Client: My target is a YbaB/EbfC family nucleoid-associated protein from Pseudonocardiaceae: MSSVDRTRVEALRQEYERQRDGLDELRRRMGELSVTAVSARREVSVTVGPQGTVTDLRFPTSAYRRLAPTELSTLLLRTIGEAREQVLDEAVEIMTPLLPPEFSLDPRELLSGRVSVGRFEPSEPLPPPVGTLDRAGGAGDA

My starting antibody Fv is: VH: EVQLQQSGPELVKPGASVKISCKASGYSSEYYTINWVKQSHGKNLEWIGLIFYFQGIARYNQKFKGKATLTVDKSSRTAYMELLSLTSEDSAVYYCARIGIFFPDTEVWGAGTTVTVSS VL: DIQMTQTTSSLSASLGDRVTISCRASQDIGIYLHWYQQKPDGTVNLLIFYAVLLASGVPSRFSGSGSGTDYSLTISNLEQEDIATYFCQQRHSKAWTFGGGTKLEIK

Where does it sit?

Consultant: These structures and binding effects are all predictions from computer-modelled interfaces, with nothing measured. H: and L: mark the heavy and light chains, unprefixed residues are the target's, and numbering runs sequentially along each chain.

CDR-H3 lies against the helix bearing Tyr16, Arg20 and Leu23 and reaches Leu98 to Pro100. Both chains surround the target loop carrying Glu102 and Phe103, while CDR-H1 and CDR-H2 meet Met95, Glu109, Leu110 and Arg114. The starting design is our first incumbent, the best so far, on which each mutant is built and judged.

Client: What does L:Tyr32→Asn do?

Consultant: The modelled interface holds level, so the incumbent stays. This CDR-L1 tyrosine rests against Pro101 and Glu102, whereas asparagine only grazes Glu102. The ring's packing appears dispensable here.

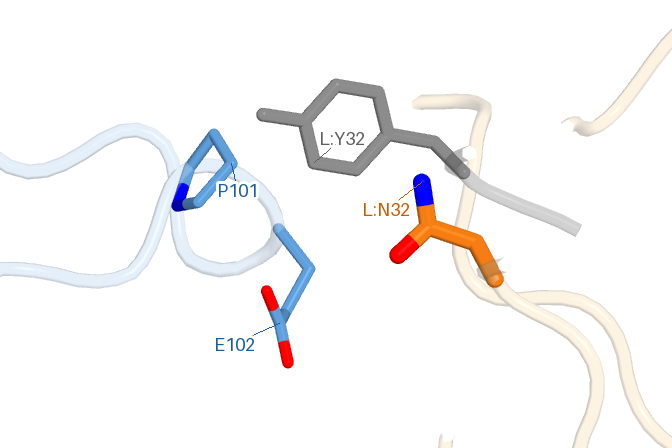
L:Tyr32→Asn beside Pro101 and Glu102, with the old side chain gray, the new one orange and target residues blue. Only one of the repeated predictions is pictured each time, with dashes for its possible hydrogen bonds; the text counts only contacts that most of the models share.

Client: And H:Glu30→Met with H:Phe54→Tyr?

Consultant: The modelled interface deteriorates, and the pair is dropped. In the incumbent, H:Glu30 in CDR-H1 forms a salt bridge with Arg114, and H:Phe54 in CDR-H2 lies against the same arginine. Methionine cannot pair charges, but the mutant has no reliable pose, and neither mutation can be singled out.

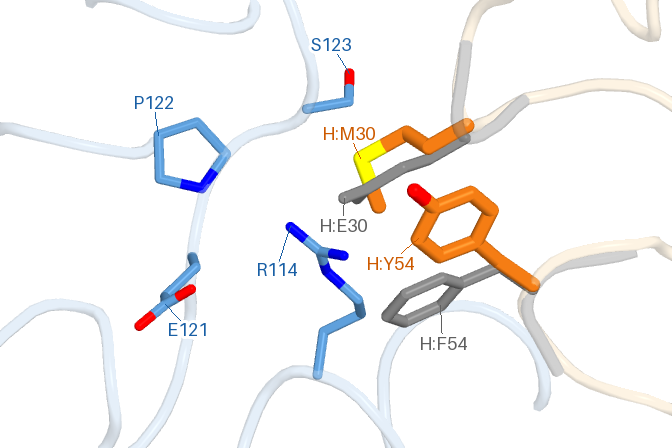
H:Glu30→Met and H:Phe54→Tyr near Arg114, with the mutant laid onto the earlier pose.

Client: How about H:Phe102→Ile?

Consultant: With isoleucine, the modelled interface deteriorates, so phenylalanine stays. Its ring extends from CDR-H3 into a hydrophobic patch of Leu23, Leu98, Leu99 and Pro100. The mutant cannot be placed with confidence, though a shorter, branched side chain plausibly fills that space less well.

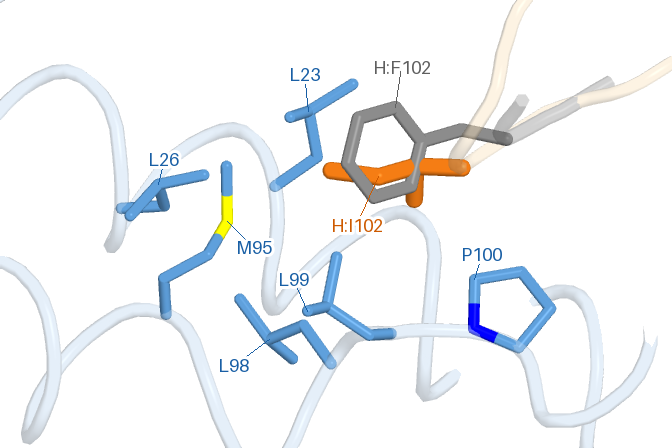
H:Phe102→Ile among Leu23, Leu98, Leu99 and Pro100.

Client: What comes of H:Tyr31→Phe?

Consultant: The modelled interface improves, making this the incumbent. The CDR-H1 ring keeps its contact with Met95 and adds Arg114, while a shift in pose brings L:Ile31 against Leu12. Shedding the hydroxyl may suit the nonpolar surroundings of the methionine.

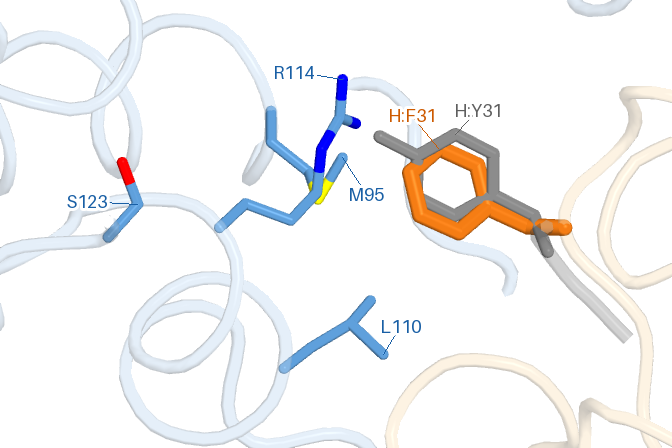
H:Tyr31→Phe beside Met95 and Arg114.

Client: Suppose we combine L:Ile31→Leu and L:Tyr50→Asp?

Consultant: That makes the modelled interface deteriorate, and neither is kept. The pose moves, and leucine scarcely reaches Leu12. In CDR-L2, L:Tyr50 lies against Tyr16 and Glu102 and hydrogen-bonds to the latter; aspartate instead puts a negative charge beside that glutamate. Repulsion is a likely contributor, though it is not isolated.

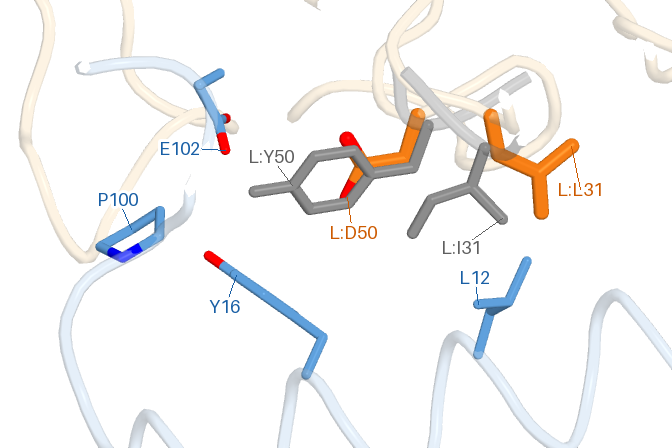
L:Ile31→Leu and L:Tyr50→Asp with Leu12, Tyr16 and Glu102.

Client: What about H:Glu30→Tyr?

Consultant: The modelled interface is essentially unchanged, as is the incumbent. H:Glu30 has already lost its steady contact with the target, and tyrosine finds none either, despite a shift in pose.

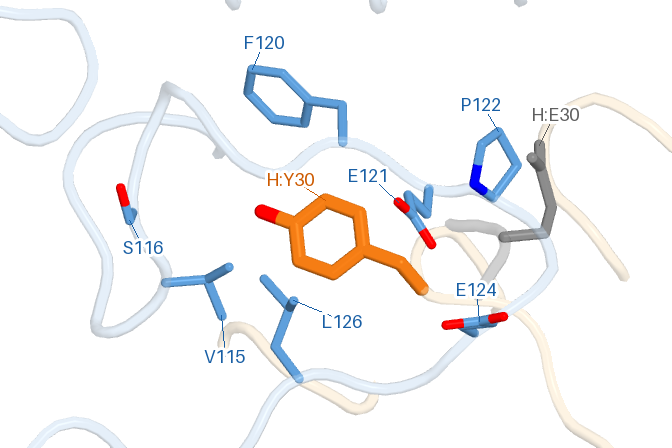
H:Glu30→Tyr with Phe120, Glu121 and Pro122, the old binder laid onto the new pose.

Client: And H:Gln55→Phe?

Consultant: Here the modelled interface improves, and the mutation carries forward. Glutamine at this CDR-H2 position touches Leu110; in a shifted pose, phenylalanine settles against Leu88, Ala91, Val92 and Met95. That hydrophobic helix face probably suits a ring better than a polar amide. H:Phe31 also gains Leu26, and H:Arg59 hydrogen-bonds to the backbone of Glu102 and Ser104, although H:Phe102 lets go of Leu99 and L:Leu53 of Tyr16.

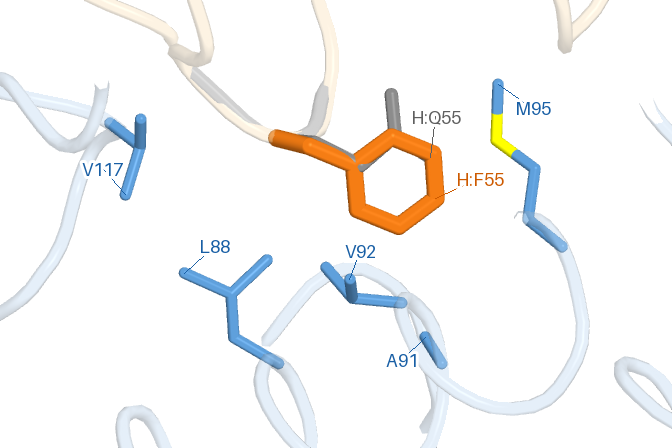
H:Gln55→Phe with Leu88, Ala91, Val92 and Met95, the old binder laid onto the new pose.

Client: How does H:Arg59→His fare?

Consultant: The modelled interface deteriorates, so arginine remains. From CDR-H2 it makes those backbone hydrogen bonds and leans on Glu109. Histidine, shorter and mostly neutral, loses the bonds and only brushes Glu109. A new contact between H:Ile57 and Leu110 apparently cannot compensate.

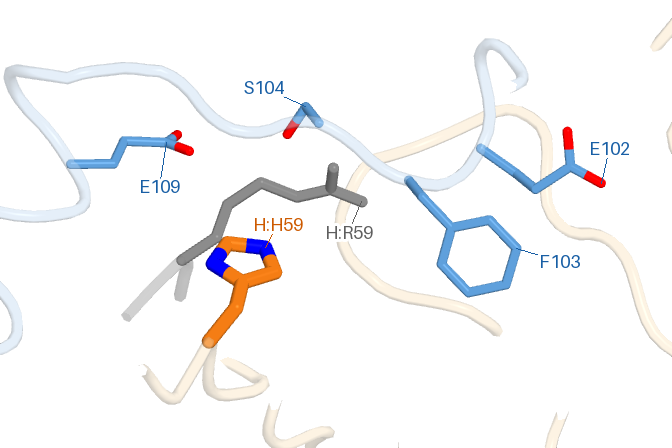
H:Arg59→His near Glu102, Ser104 and Glu109.

Client: Take H:Phe102→Val together with L:His34→Asn.

Consultant: Again the modelled interface deteriorates, and both are discarded. Valine keeps Gln19 and Leu23 but gives up the ring's contacts with Leu26, Leu98 and Pro100, and neighboring H:Ile101 loses Pro100 too. Neither residue at position 34 of CDR-L1 steadily touches the target. The underfilled patch is the likelier cause, in keeping with the isoleucine result.

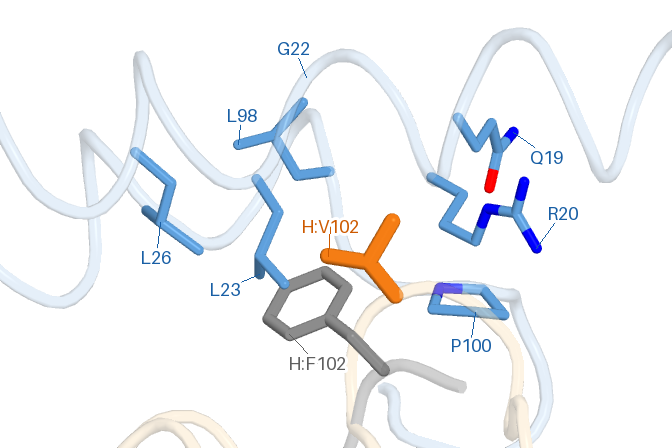
H:Phe102→Val with Gln19, Leu23, Leu26, Leu98 and Pro100.

Client: What if H:Glu30→Tyr comes with H:Phe103→Val?

Consultant: The modelled interface improves, and both join the incumbent. The pose shifts, and where glutamate just skims Gln51, tyrosine lies against Arg27, Met30, Pro50 and Gln51. In CDR-H3, valine exchanges the ring's contacts with Glu15, Tyr16 and Gln19 for Arg20 and Leu23. H:Phe54 reaches Pro50, H:Arg59 forms a salt bridge with Glu109, and the H:Phe102 backbone hydrogen-bonds to Gln19, while H:Leu50 leaves the target's Phe103.

The same tyrosine made no difference earlier, so its surroundings seem to matter, but the credit cannot be divided between these mutations.

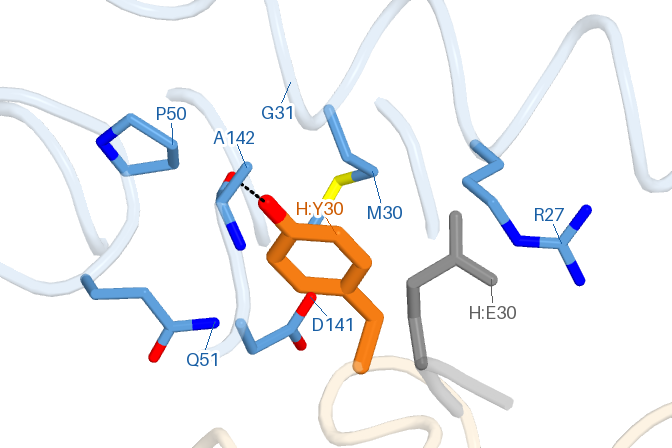
H:Glu30→Tyr with Arg27, Met30, Pro50 and Gln51, the old binder laid onto the new pose.

Client: Then what does H:Tyr30→Phe do?

Consultant: It leaves the modelled interface about even, and tyrosine stays. Phenylalanine holds Met30, Pro50 and Gln51 but loses Arg27, while H:Leu50 regains the target's Phe103. The ring seems to matter more than its hydroxyl.

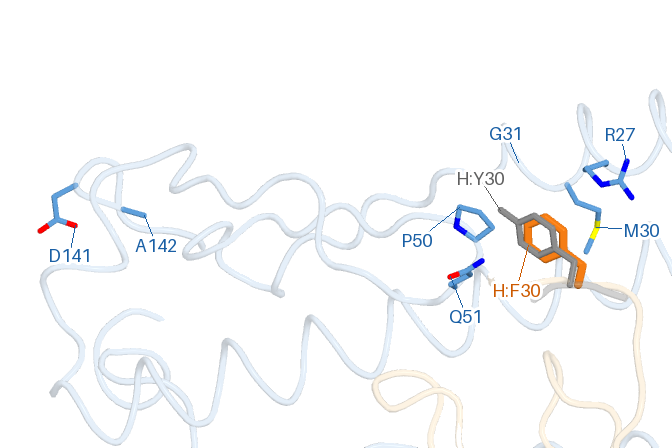
H:Tyr30→Phe beside Arg27, Met30, Pro50 and Gln51.

Client: And H:Phe52→Tyr plus L:Tyr32→Ser?

Consultant: Together they make the modelled interface deteriorate, so neither is adopted. The CDR-H2 ring still meets the target's Phe103 and Leu105, adding a hydrogen bond to the Phe103 backbone. Serine loses Pro101 but hydrogen-bonds to Glu102, which also gains L:His34 and L:Arg91 as partners. However, the shifted pose separates H:Tyr30 from Pro50, H:Ile57 from Leu105 and H:Arg59 from Glu109. The new polar bonds may not repay those losses.

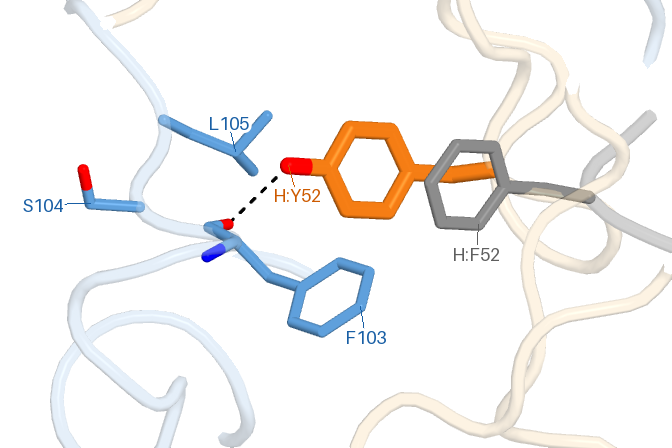
H:Phe52→Tyr beside the target's Phe103, Ser104 and Leu105.

Client: How about H:Tyr27→Ala with L:Lys94→Leu?

Consultant: The modelled interface deteriorates, and the incumbent stands. L:Lys94 in CDR-L3 forms salt bridges with Asp106 and Glu109; leucine has no charge and only glances off Leu105. Position 27 has no steady target contact either way, but its ring could support CDR-H1. The pose moves and, despite gains in CDR-H2, H:Tyr30 loses Arg27, Met30 and Pro50. Either mutation could be responsible.

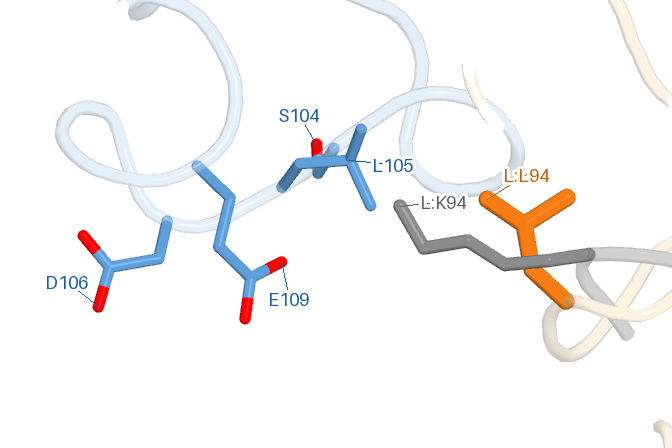
L:Lys94→Leu near Leu105, Asp106 and Glu109.

Client: What happens with H:Asp105→Pro?

Consultant: Proline makes the modelled interface deteriorate and is left out. The CDR-H3 aspartate rests on Tyr16 and hydrogen-bonds to it, whereas proline has no steady contact. As the pose shifts, H:Val103 picks up Tyr16, but H:Tyr30 loses Arg27 and Pro50, and H:Phe31 loses Leu23. The missing bond, a more constrained loop, or both may explain it.

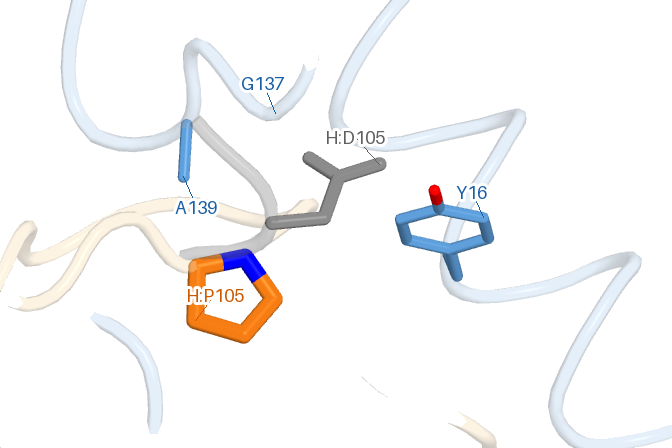
H:Asp105→Pro near Tyr16.

Client: And H:Tyr30→Arg alongside H:Phe102→Ala?

Consultant: The modelled interface deteriorates sharply, and both are rejected. Arginine keeps only a faint touch on Gln51. Alanine retains Leu23 but loses the backbone hydrogen bond to Gln19 and the packing against Leu26, Met95 and Leu98 to Pro100. In the altered pose, CDR-H2 also slips from Ala91, Val92 and Leu105. Removing both rings probably strips away major anchors, though their shares are unknown.

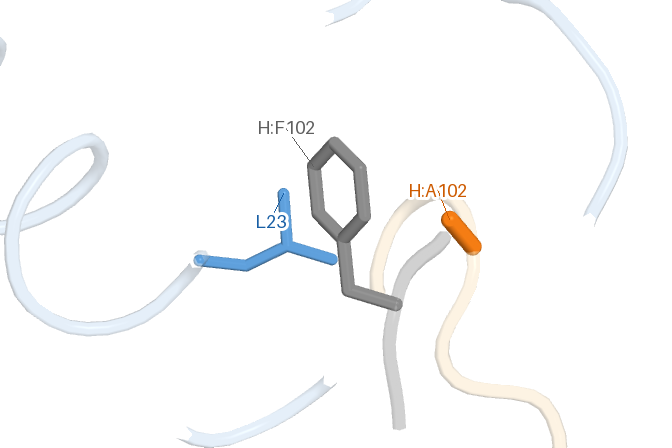
H:Phe102→Ala beside Leu23, with the old binder laid onto the new pose.

Client: What do H:Thr33→Val and H:Phe54→Tyr give?

Consultant: With this pair the modelled interface improves, giving a new incumbent. Valine in CDR-H1 keeps threonine's contact with the target's Phe103, offering it a methyl in place of a hydroxyl. H:Tyr54 retains Met30, Pro50, Gln51 and Ala91, adds Leu88 and hydrogen-bonds to the Pro50 backbone. L:Trp96 loses its packing on Glu102.

Either mutation may help. H:Tyr54 also appeared in the unsuccessful pairing with H:Met30, but position 54 then faced Arg114, so any benefit may depend on its present neighbors.

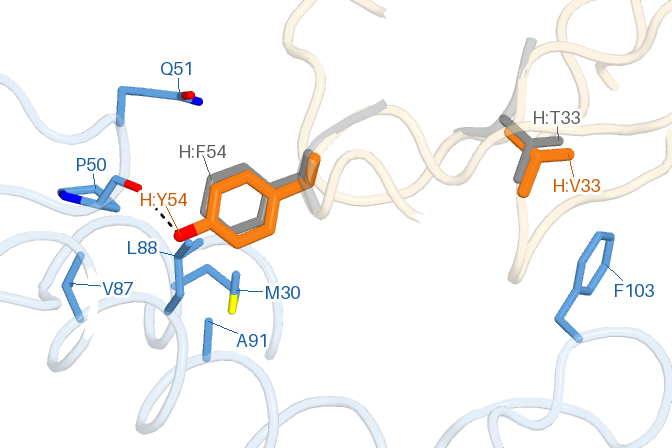
H:Thr33→Val and H:Phe54→Tyr with the target's Met30, Pro50, Leu88, Ala91 and Phe103.

Client: And H:Tyr30→Phe on this incumbent?

Consultant: The modelled interface stays much the same, so tyrosine is retained. Phenylalanine keeps Met30, Gly31 and Pro50 and again loses Arg27, at no evident cost.

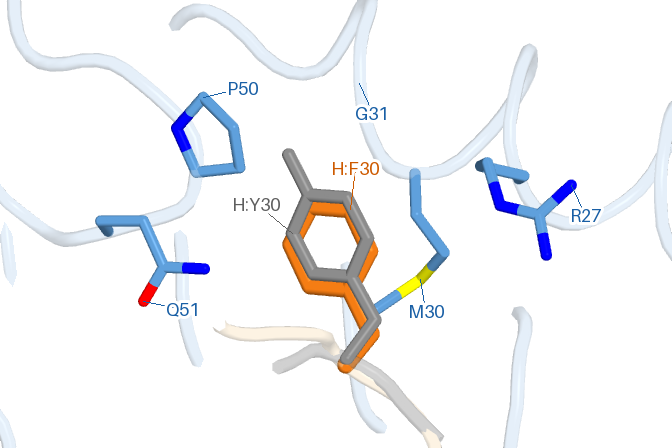
H:Tyr30→Phe beside Arg27, Met30, Gly31 and Pro50.

Client: Which design comes out best overall?

Consultant: The one carrying H:Glu30→Tyr, H:Tyr31→Phe, H:Thr33→Val, H:Phe54→Tyr, H:Gln55→Phe and H:Phe103→Val, with the light chain untouched. Its modelled interface improves greatly on the start and is confidently predicted: VH: EVQLQQSGPELVKPGASVKISCKASGYSSYFYVINWVKQSHGKNLEWIGLIFYYFGIARYNQKFKGKATLTVDKSSRTAYMELLSLTSEDSAVYYCARIGIFVPDTEVWGAGTTVTVSS VL: DIQMTQTTSSLSASLGDRVTISCRASQDIGIYLHWYQQKPDGTVNLLIFYAVLLASGVPSRFSGSGSGTDYSLTISNLEQEDIATYFCQQRHSKAWTFGGGTKLEIK

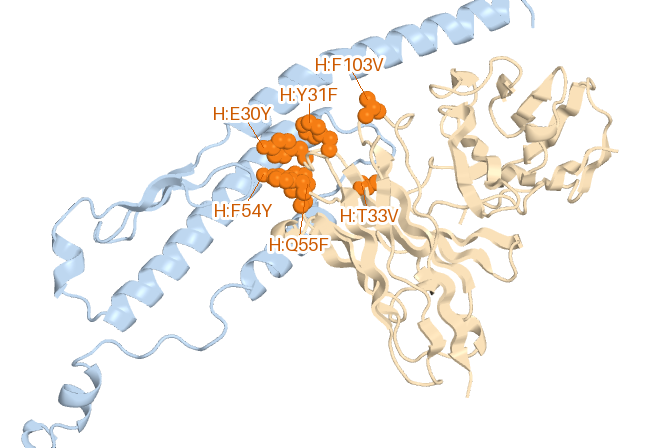
The whole final complex, with the target pale blue, the binder pale orange and side chains that differ from the start as orange spheres.

Client: So what does this target want from a binder?

Consultant: The predictions favor aromatic rings on its hydrophobic surfaces: H:Phe102 between Leu23, Leu26 and Leu98 to Pro100, H:Phe31 against Leu26, Met30 and Met95, and H:Phe55 against Ala91, Val92 and Met95. Near Pro50, tyrosine and phenylalanine serve about equally at H:30, while tyrosine at H:54 can bond to the backbone. Compact valines fit at H:33 and H:103, though each was introduced with another mutation.

Around that core, they favor keeping well-placed polar partners: H:Arg59 for the Ser104 backbone and Glu109, H:Asp105 for Tyr16, and probably L:Lys94 for Asp106 and Glu109.

They argue against shrinking H:Phe102, putting histidine at H:59 or proline at H:105 and, less certainly, placing a negative charge beside Glu102 or trading established packing for extra hydrogen bonds.